Mutating a nanobody against a Trm112 family protein

The target, a Trm112 family protein from a Planctomycetales bacterium, poses a problem of mixed chemistry. Its binding site sets acidic side chains beside nonpolar ones, with neighboring loops that offer backbone groups for hydrogen bonding. A binder has to cover the greasy parts without stranding polar groups that water would otherwise satisfy.

Target sequence: MDDQWLATLRCPVSGQNLRRMTGDEHRALNEQIVAGTVFTRVGTRVQQPIDDGLCTLDGNWLYPIVAAIPQLVAAEAIELTARQSASPPVPDNSMKEVRER

Starting nanobody sequence: DVQLVESGGGSVQAGGSLRLSCAASGKTFTLNIMGWFRQAPGKEREGVAAGDRNGGSTYYADSVKGRFTVSLDNAENTVYLQMNSLKPEDTALYYCAAALFRLGLGSDPSYYNYWGQGTQVTVSS

Folding the sequences together gives this model.
Amino acid sequence: MDDQWLATLRCPVSGQNLRRMTGDEHRALNEQIVAGTVFTRVGTRVQQPIDDGLCTLDGNWLYPIVAAIPQLVAAEAIELTARQSASPPVPDNSMKEVRER
Amino acid sequence: DVQLVESGGGSVQAGGSLRLSCAASGKTFTLNIMGWFRQAPGKEREGVAAGDRNGGSTYYADSVKGRFTVSLDNAENTVYLQMNSLKPEDTALYYCAAALFRLGLGSDPSYYNYWGQGTQVTVSS
Repeated sequence: MDDQWLATLRCPVSGQNLRRMTGDEHRALNEQIVAGTVFTRVGTRVQQPIDDGLCTLDGNWLYPIVAAIPQLVAAEAIELTARQSASPPVPDNSMKEVRER
Repeated sequence: DVQLVESGGGSVQAGGSLRLSCAASGKTFTLNIMGWFRQAPGKEREGVAAGDRNGGSTYYADSVKGRFTVSLDNAENTVYLQMNSLKPEDTALYYCAAALFRLGLGSDPSYYNYWGQGTQVTVSS
């Protein structure tokens, strides 16, 4: 995959530049997909492990690559943060601290 | 790959304080969550505290709220656990843990991809 074409791609949700996910990220994401804990932006559960993907530099969104073609579809973006509005958070959401470093 | 190295464990009397540190090395730019778990003899490993490097969100177990503070130094790829007002029931092996994805913030160890070897904390009454 040519790095020059990657530089022309933008996240359809946030407009950010994209990078190739690392091998560790690939393995970890697929383990979570198999566990049933990974969802798209619109709340659809991701049911199949992915072969490869591109993620935003802030680590919030990921897009699968299928047959060498990035699937840059805003509704199908894989959400790498906890969902707040489409699915209930973990029941103990009051455990968050307000203080930051 | 990512490696985590803990330090700062030891023995203190009840009411005392300790500060644990955990330095990450390797491909640390991929880490979004750093935090702490603990395991006492005969008990399951439990989440203690964790922080999101990018969003400022934190997690604390109910048993440590108000006594423990997690903080992150992103420039040094280091997470700290300040433990105040320690109790004998805080005695445990404390593990540093890190997660690749922000959706893992919390107490579920299955979201954490890297683990340190642990540092012992012993609180005598």

Residues are numbered sequentially along each chain, without an antibody numbering scheme. All structures here are predictions, and every effect on binding is computed from them rather than measured.

At the start, CDR3 makes most of the contacts. The binder's L100 and F101 lie against the target helix bearing D24, E25 and A28, while its R102 and L103 form backbone hydrogen bonds with target L80. Each step mutates the working design, meaning the best one so far, and is compared with it. All mutations are in the binder.

Step 1. R102N is predicted to weaken binding. In CDR3, the arginine hydrogen-bonds to target N60 and rests on T81, besides pairing with the L80 backbone. With asparagine the complex cannot be placed reliably, so the shorter side chain's lack of reach is only a possible cause. R102 stays.

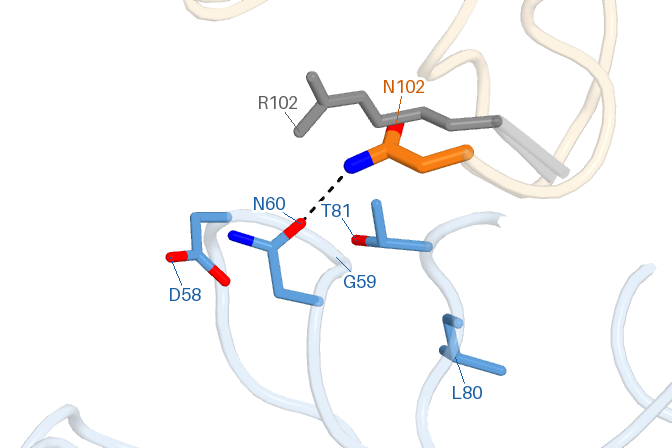
R102N near target D58, G59, N60, L80 and T81, with the old side chain gray, the new one orange and target residues blue. Dashes in these pictures mark polar contacts in a single prediction; only those that persist from model to model count as bonds in the text.

Step 2. G55K+L100R gives a predicted loss. G55 in CDR2 has no consistent target contact, while L100 lies against target D24 and E25. Arginine might seem a natural partner for those acids, but no dependable binding arrangement emerges. The two mutations cannot be judged separately, and both are dropped.

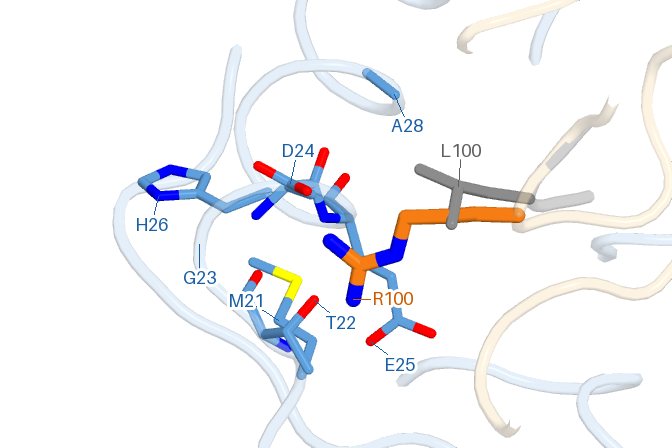
L100R near target D24, E25 and A28, with the variant laid onto the earlier design's pose.

Step 3. T58L leaves predicted binding about the same. This CDR2 threonine only grazes target M95, and the leucine finds no lasting partner, although the nanobody repositions. A more hydrophobic side chain presumably offers little with nothing to cover. The working design is unchanged.

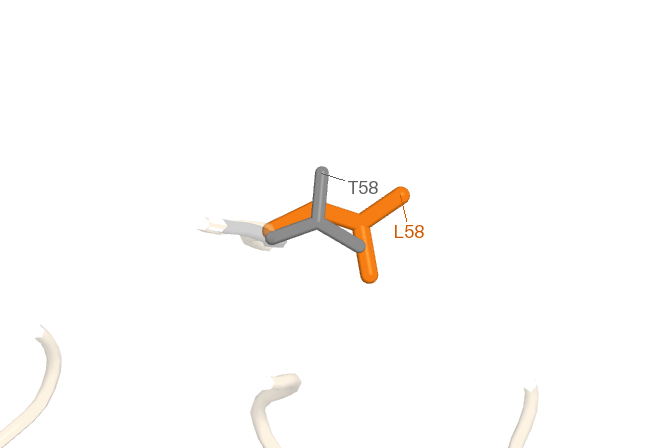
T58L, with the old binder laid onto the new pose and no target residue close enough to draw.

Step 4. L100F is predicted to strengthen binding. Phenylalanine keeps the leucine's contacts with target D24 and E25 and also reaches A28, one helical turn along. Its broad ring probably covers both the alanine methyl group and the carbon stems of the acids. F100 enters the working design.

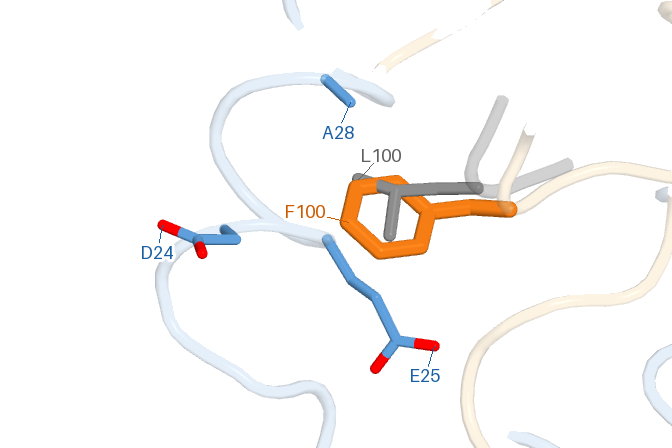
L100F beside target D24, E25 and A28.

Step 5. Y59F+L103I brings a large predicted loss. Position 59 in CDR2 has no regular target contact with either residue. I103 keeps the backbone hydrogen bond to target L80 and still touches L80 and T81, though the binder sits differently. These contacts do not explain the loss, and neither mutation is kept.

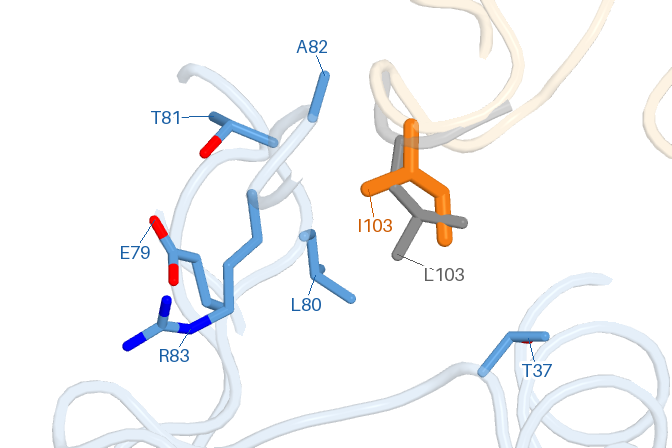
L103I near target E79, L80, T81 and A82.

Step 6. F100I is predicted to weaken binding sharply. The ring that spans target D24, E25 and A28 is gone, and the model no longer settles on a trustworthy complex. Since leucine is tolerated here, isoleucine's branch next to the backbone may be the difficulty. F100 remains.

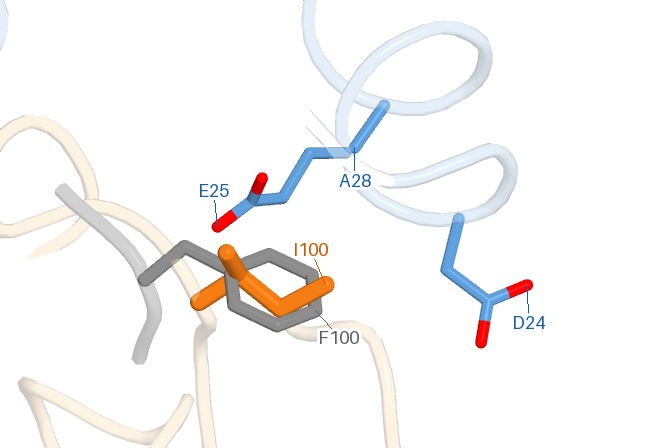
F100I beside target D24, E25 and A28.

Step 7. N32R+L103F produces a large predicted gain. In CDR1, N32 only brushes target D58 and G59, whereas the longer arginine hydrogen-bonds to the D58 backbone and to N60. The binder's R102 gives up its own bond to N60. F103 preserves the leucine's interactions with target L80 and T81 and adds contact with target L29 and Q32, bridging loop and helix. Either mutation could contribute, and both are carried forward.

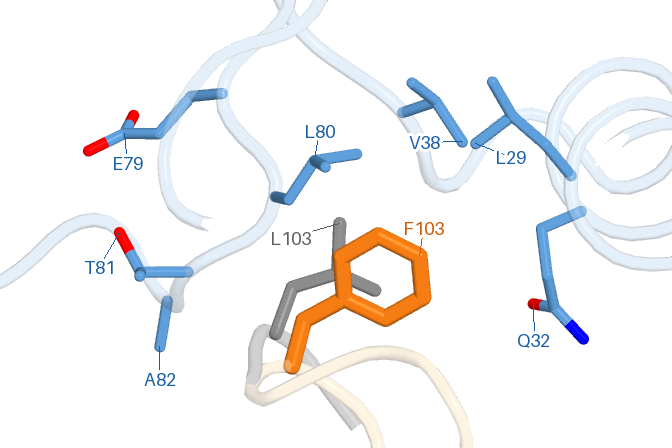
L103F among target L29, Q32, V38, L80 and T81.

Step 8. K27S+S110Q makes little difference to predicted binding. K27 in CDR1 skims target T22, and serine loses that touch. Position 110 in CDR3 is by now only marginally in contact with target Q32, and glutamine does no more. The binder's placement changes, but both positions appear peripheral. The pair is set aside.

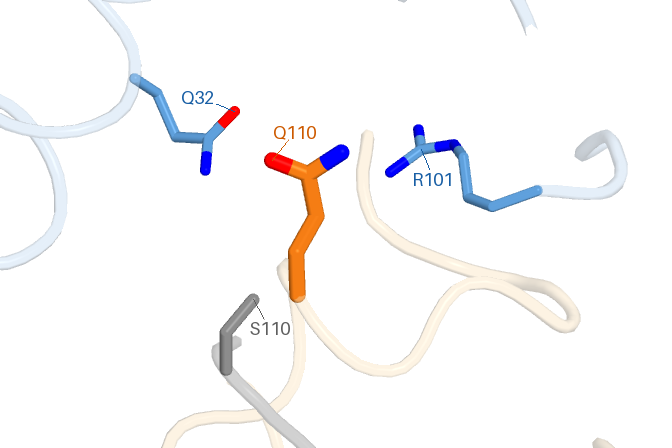
S110Q with target Q32 and R101.

Step 9. With F100Y+F103W, predicted binding is essentially unchanged. Y100 covers the same helix residues as phenylalanine, and W103 extends to target V38 and E79. The binder's R102 touches target G59 and regains its bond to N60, while its Y111 bonds to the target T37 backbone. In exchange, binder R32 and N54 lose their bonds to target N60 and D58, respectively, and binder F29 leaves target T22. These changes plausibly cancel, and both phenylalanines stay.

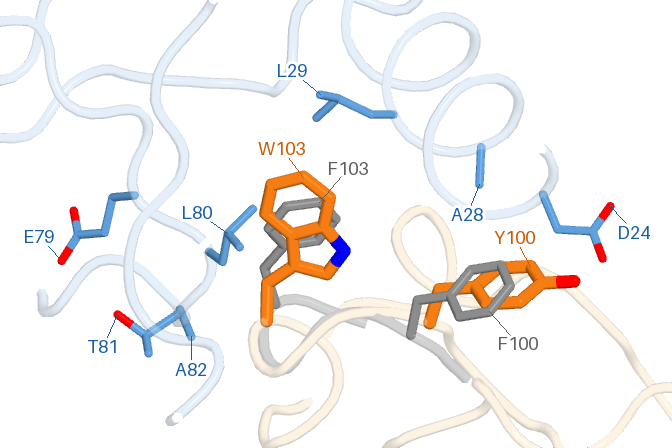
F100Y+F103W near target D24, A28, L29, E79, L80 and T81.

Step 10. F103V causes a large predicted loss. Phenylalanine touches target L29, Q32, L80 and T81, whereas the valine variant yields no reliable complex. A short side chain branched beside the backbone probably cannot span the space between helix and loop. The mutation is rejected.

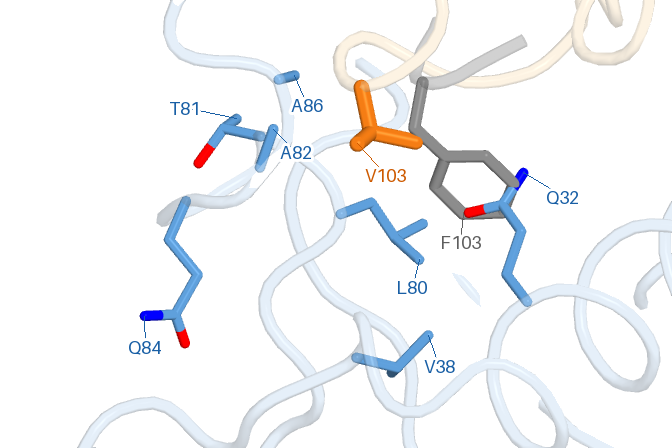
F103V near target Q32, V38, L80 and T81.

Step 11. F103M is predicted to weaken binding. Methionine keeps the backbone bond and contact with target L80 but loses L29, Q32 and T81. The binder's F101 also leaves target E25, while its L105 gains a backbone hydrogen bond with target R83. A flexible chain seems to fill this space less well than a ring, so F103 is retained.

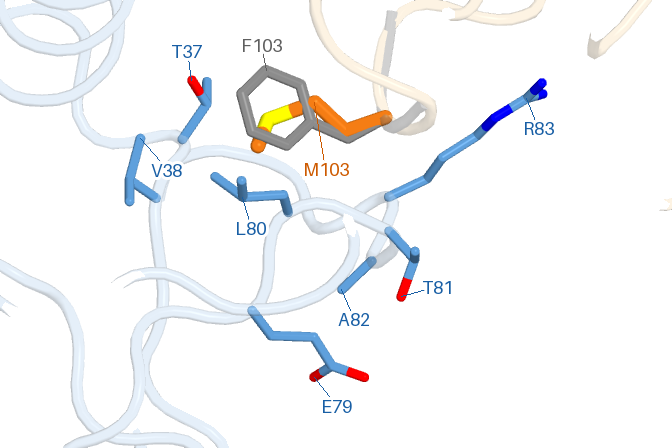
F103M near target V38, E79, L80, T81 and R83.

Step 12. F29H+F101D results in a large predicted loss. F29 in CDR1 rests against target R19 and T22, and F101 against target E25, A28, L29 and L80. The variant's placement is too uncertain to interpret. Aspartate would put negative charge into a mostly nonpolar patch beside E25, a likely penalty, though the histidine may also matter. Both are discarded.

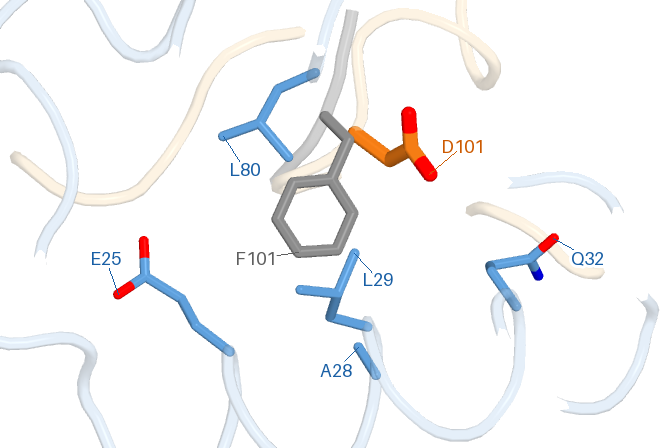
F101D near target E25, A28, L29 and L80, with the variant laid onto the earlier design's pose.

Step 13. N54Y gives a predicted loss. In the working design, this CDR2 asparagine hydrogen-bonds to the backbone of target D58, which tyrosine only glances. The nanobody moves, and its F103 loses contact with target T81. The ring apparently supplies no useful replacement for the bond, and N54 stays.

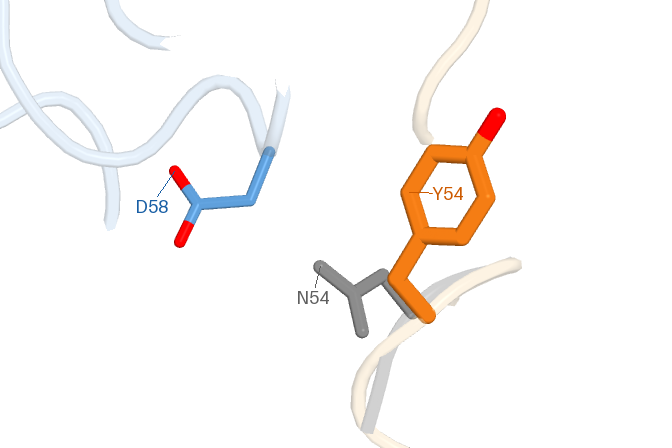
N54Y beside target D58, with the old binder laid onto the new pose.

Step 14. N54R+F101Y holds predicted binding roughly level. R54 lies against target D58 in place of the asparagine's backbone bond. Y101 keeps the contacts with target A28, L29 and L80 and now hydrogen-bonds to the E25 backbone. The mutations may each be neutral or may offset one another, and neither is adopted.

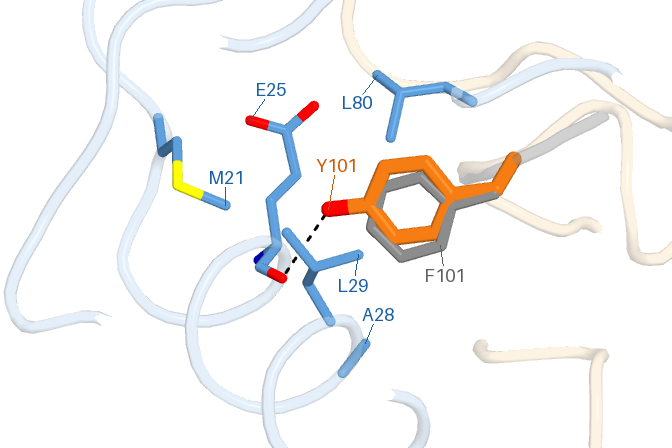
F101Y among target M21, E25, A28, L29 and L80.

Step 15. F101I is predicted to weaken binding greatly. Without the ring that joins target E25, A28 and L29 to L80, no credible binding geometry appears. Isoleucine is hydrophobic too, and tyrosine was accommodated in the previous pair, so aromatic size and shape probably matter. F101 is kept.

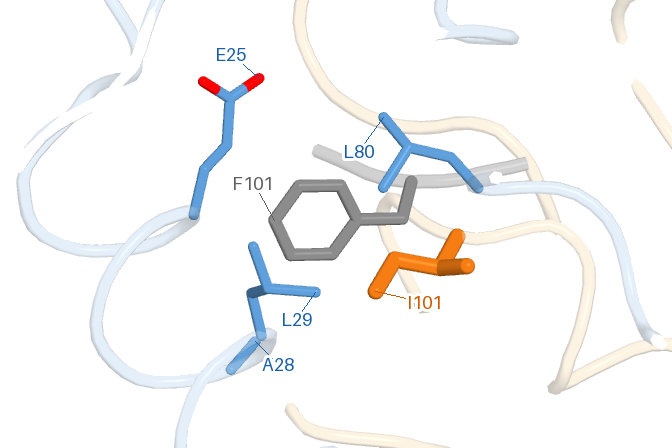
F101I near target E25, A28, L29 and L80.

Step 16. F29Y+R102Q is predicted to strengthen binding. Y29 meets target R19 and T22 just as phenylalanine does. Q102 keeps the backbone pairing with target L80 and the contact with T81, and adds a hydrogen bond to the A82 backbone, while the binder's F103 loses touch with target L29. The new bond is a plausible source of the gain, though the tyrosine's share is unknown. Both mutations join the working design.

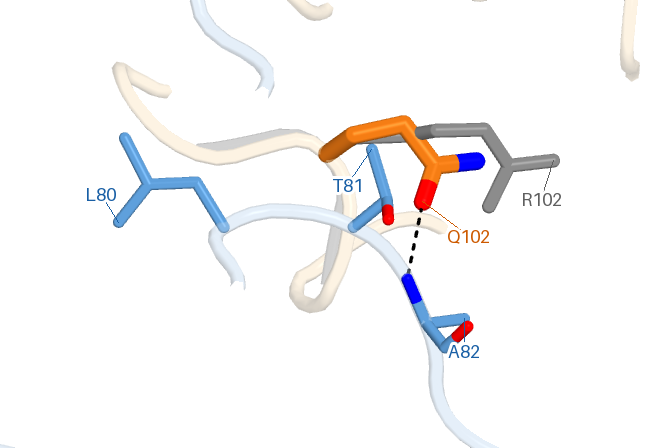
R102Q beside target L80, T81 and A82.

Step 17. Q102F leads to a large predicted loss. Phenylalanine still touches target T81, but the hydrogen bonds to L80 and A82 disappear. As the binder reorients, its Y29 leaves target T22 and its F103 leaves T81. A bulky ring seems to disturb the backbone pairing along this loop, so Q102 remains.

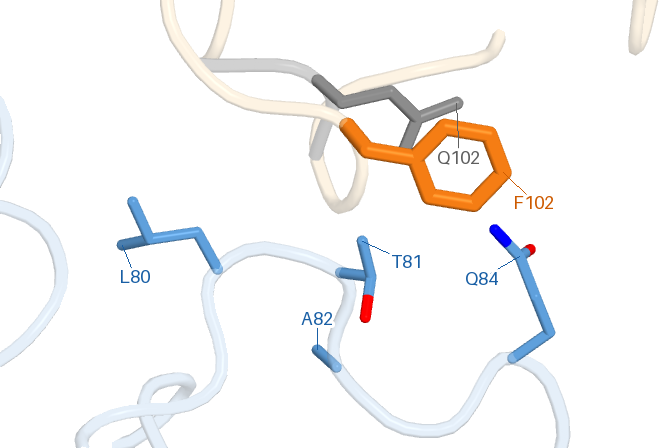
Q102F near target L80, T81, A82 and Q84.

Step 18. R32Y+N54Y is predicted to weaken binding substantially. Y32 lies against target D58 and G59 and bonds to the L57 backbone, replacing arginine's bonds to D58 and N60. Y54 again scarcely reaches target D58, and the binder's Q102 loses its bond to target A82. N54Y alone cost less in an earlier design, which suggests that removing the arginine adds to the damage. The pair is dropped.

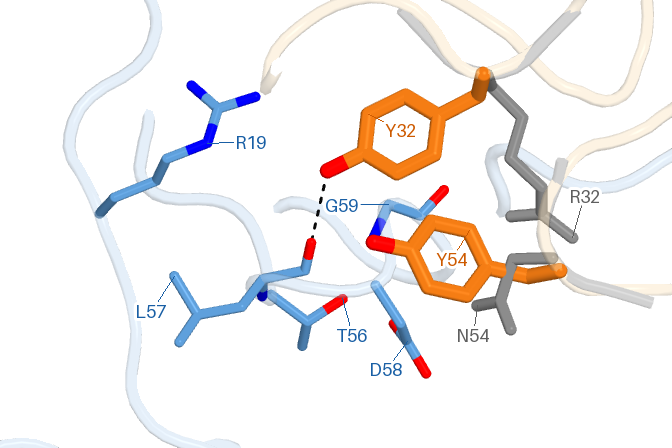
R32Y+N54Y near target R19, L57, D58 and G59, with the old binder laid onto the new pose.

Step 19. Q102M gives a predicted loss. Methionine preserves the backbone pairing with target L80 and the T81 contact, but the bond to A82 goes. The binder shifts, and its F103 comes away from T81. Because methionine is similar in length to glutamine, the result points to a role for the amide. Q102 is retained.

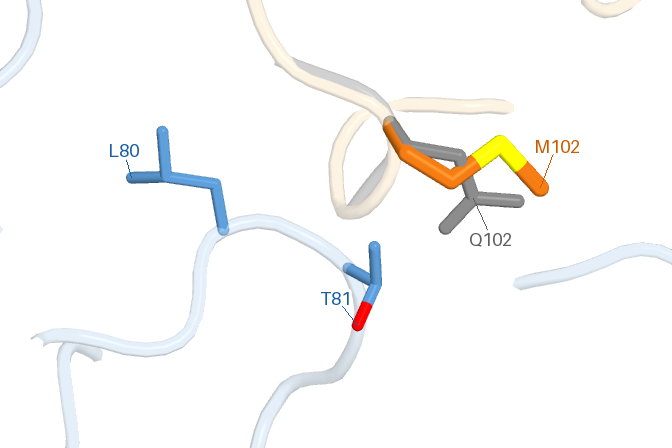
Q102M beside target L80 and T81, with the old binder laid onto the new pose.

The best design overall comes from step 16 and carries F29Y+N32R+L100F+R102Q+L103F. Its interface is modelled with confidence, and it shows a large predicted gain in binding over the starting nanobody.

Final nanobody sequence: DVQLVESGGGSVQAGGSLRLSCAASGKTYTLRIMGWFRQAPGKEREGVAAGDRNGGSTYYADSVKGRFTVSLDNAENTVYLQMNSLKPEDTALYYCAAAFFQFGLGSDPSYYNYWGQGTQVTVSS

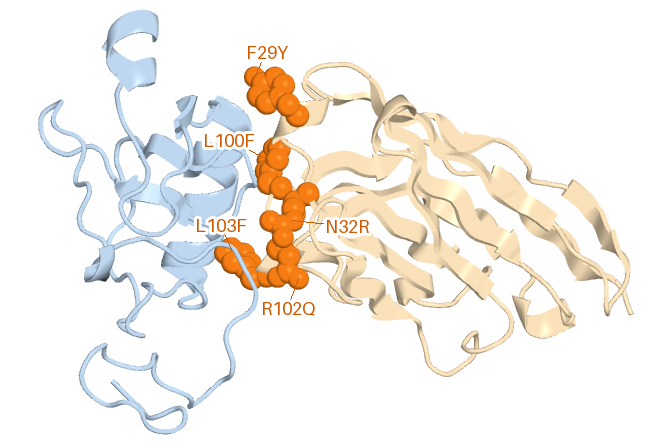
The whole final complex, with the target pale blue, the binder pale orange and the side chains that differ from the start as orange spheres.

For this target, the predictions favor aromatic rings at binder positions 100, 101 and 103. F100 covers the target helix at D24, E25 and A28, F101 joins that helix to target L80, and F103 lies between target Q32 and the L80–T81 loop. Tyrosine at 100 or 101 and tryptophan at 103 are accommodated in paired mutations, without a net predicted gain.

Around these rings, the models favor polar side chains that reach the target's loops. Binder Q102 bonds to the target A82 backbone, while the main chain at 102 and 103 pairs with target L80. Binder R32 and N54 hold the loop from target D58 to N60. An aromatic residue at binder position 29 covers target R19 and T22, and the unmutated T30, Y111 and Y114 meet target E25, Q32 and D24, respectively.

The predictions argue against isoleucine at 100 or 101, valine or methionine at 103, asparagine or the tested nonpolar residues at 102, and tyrosine at 54. Charges at 100 or 101 also look unpromising, although they were tried only in pairs. The mutations tried at binder positions 27, 58 and 110 offer no predicted benefit.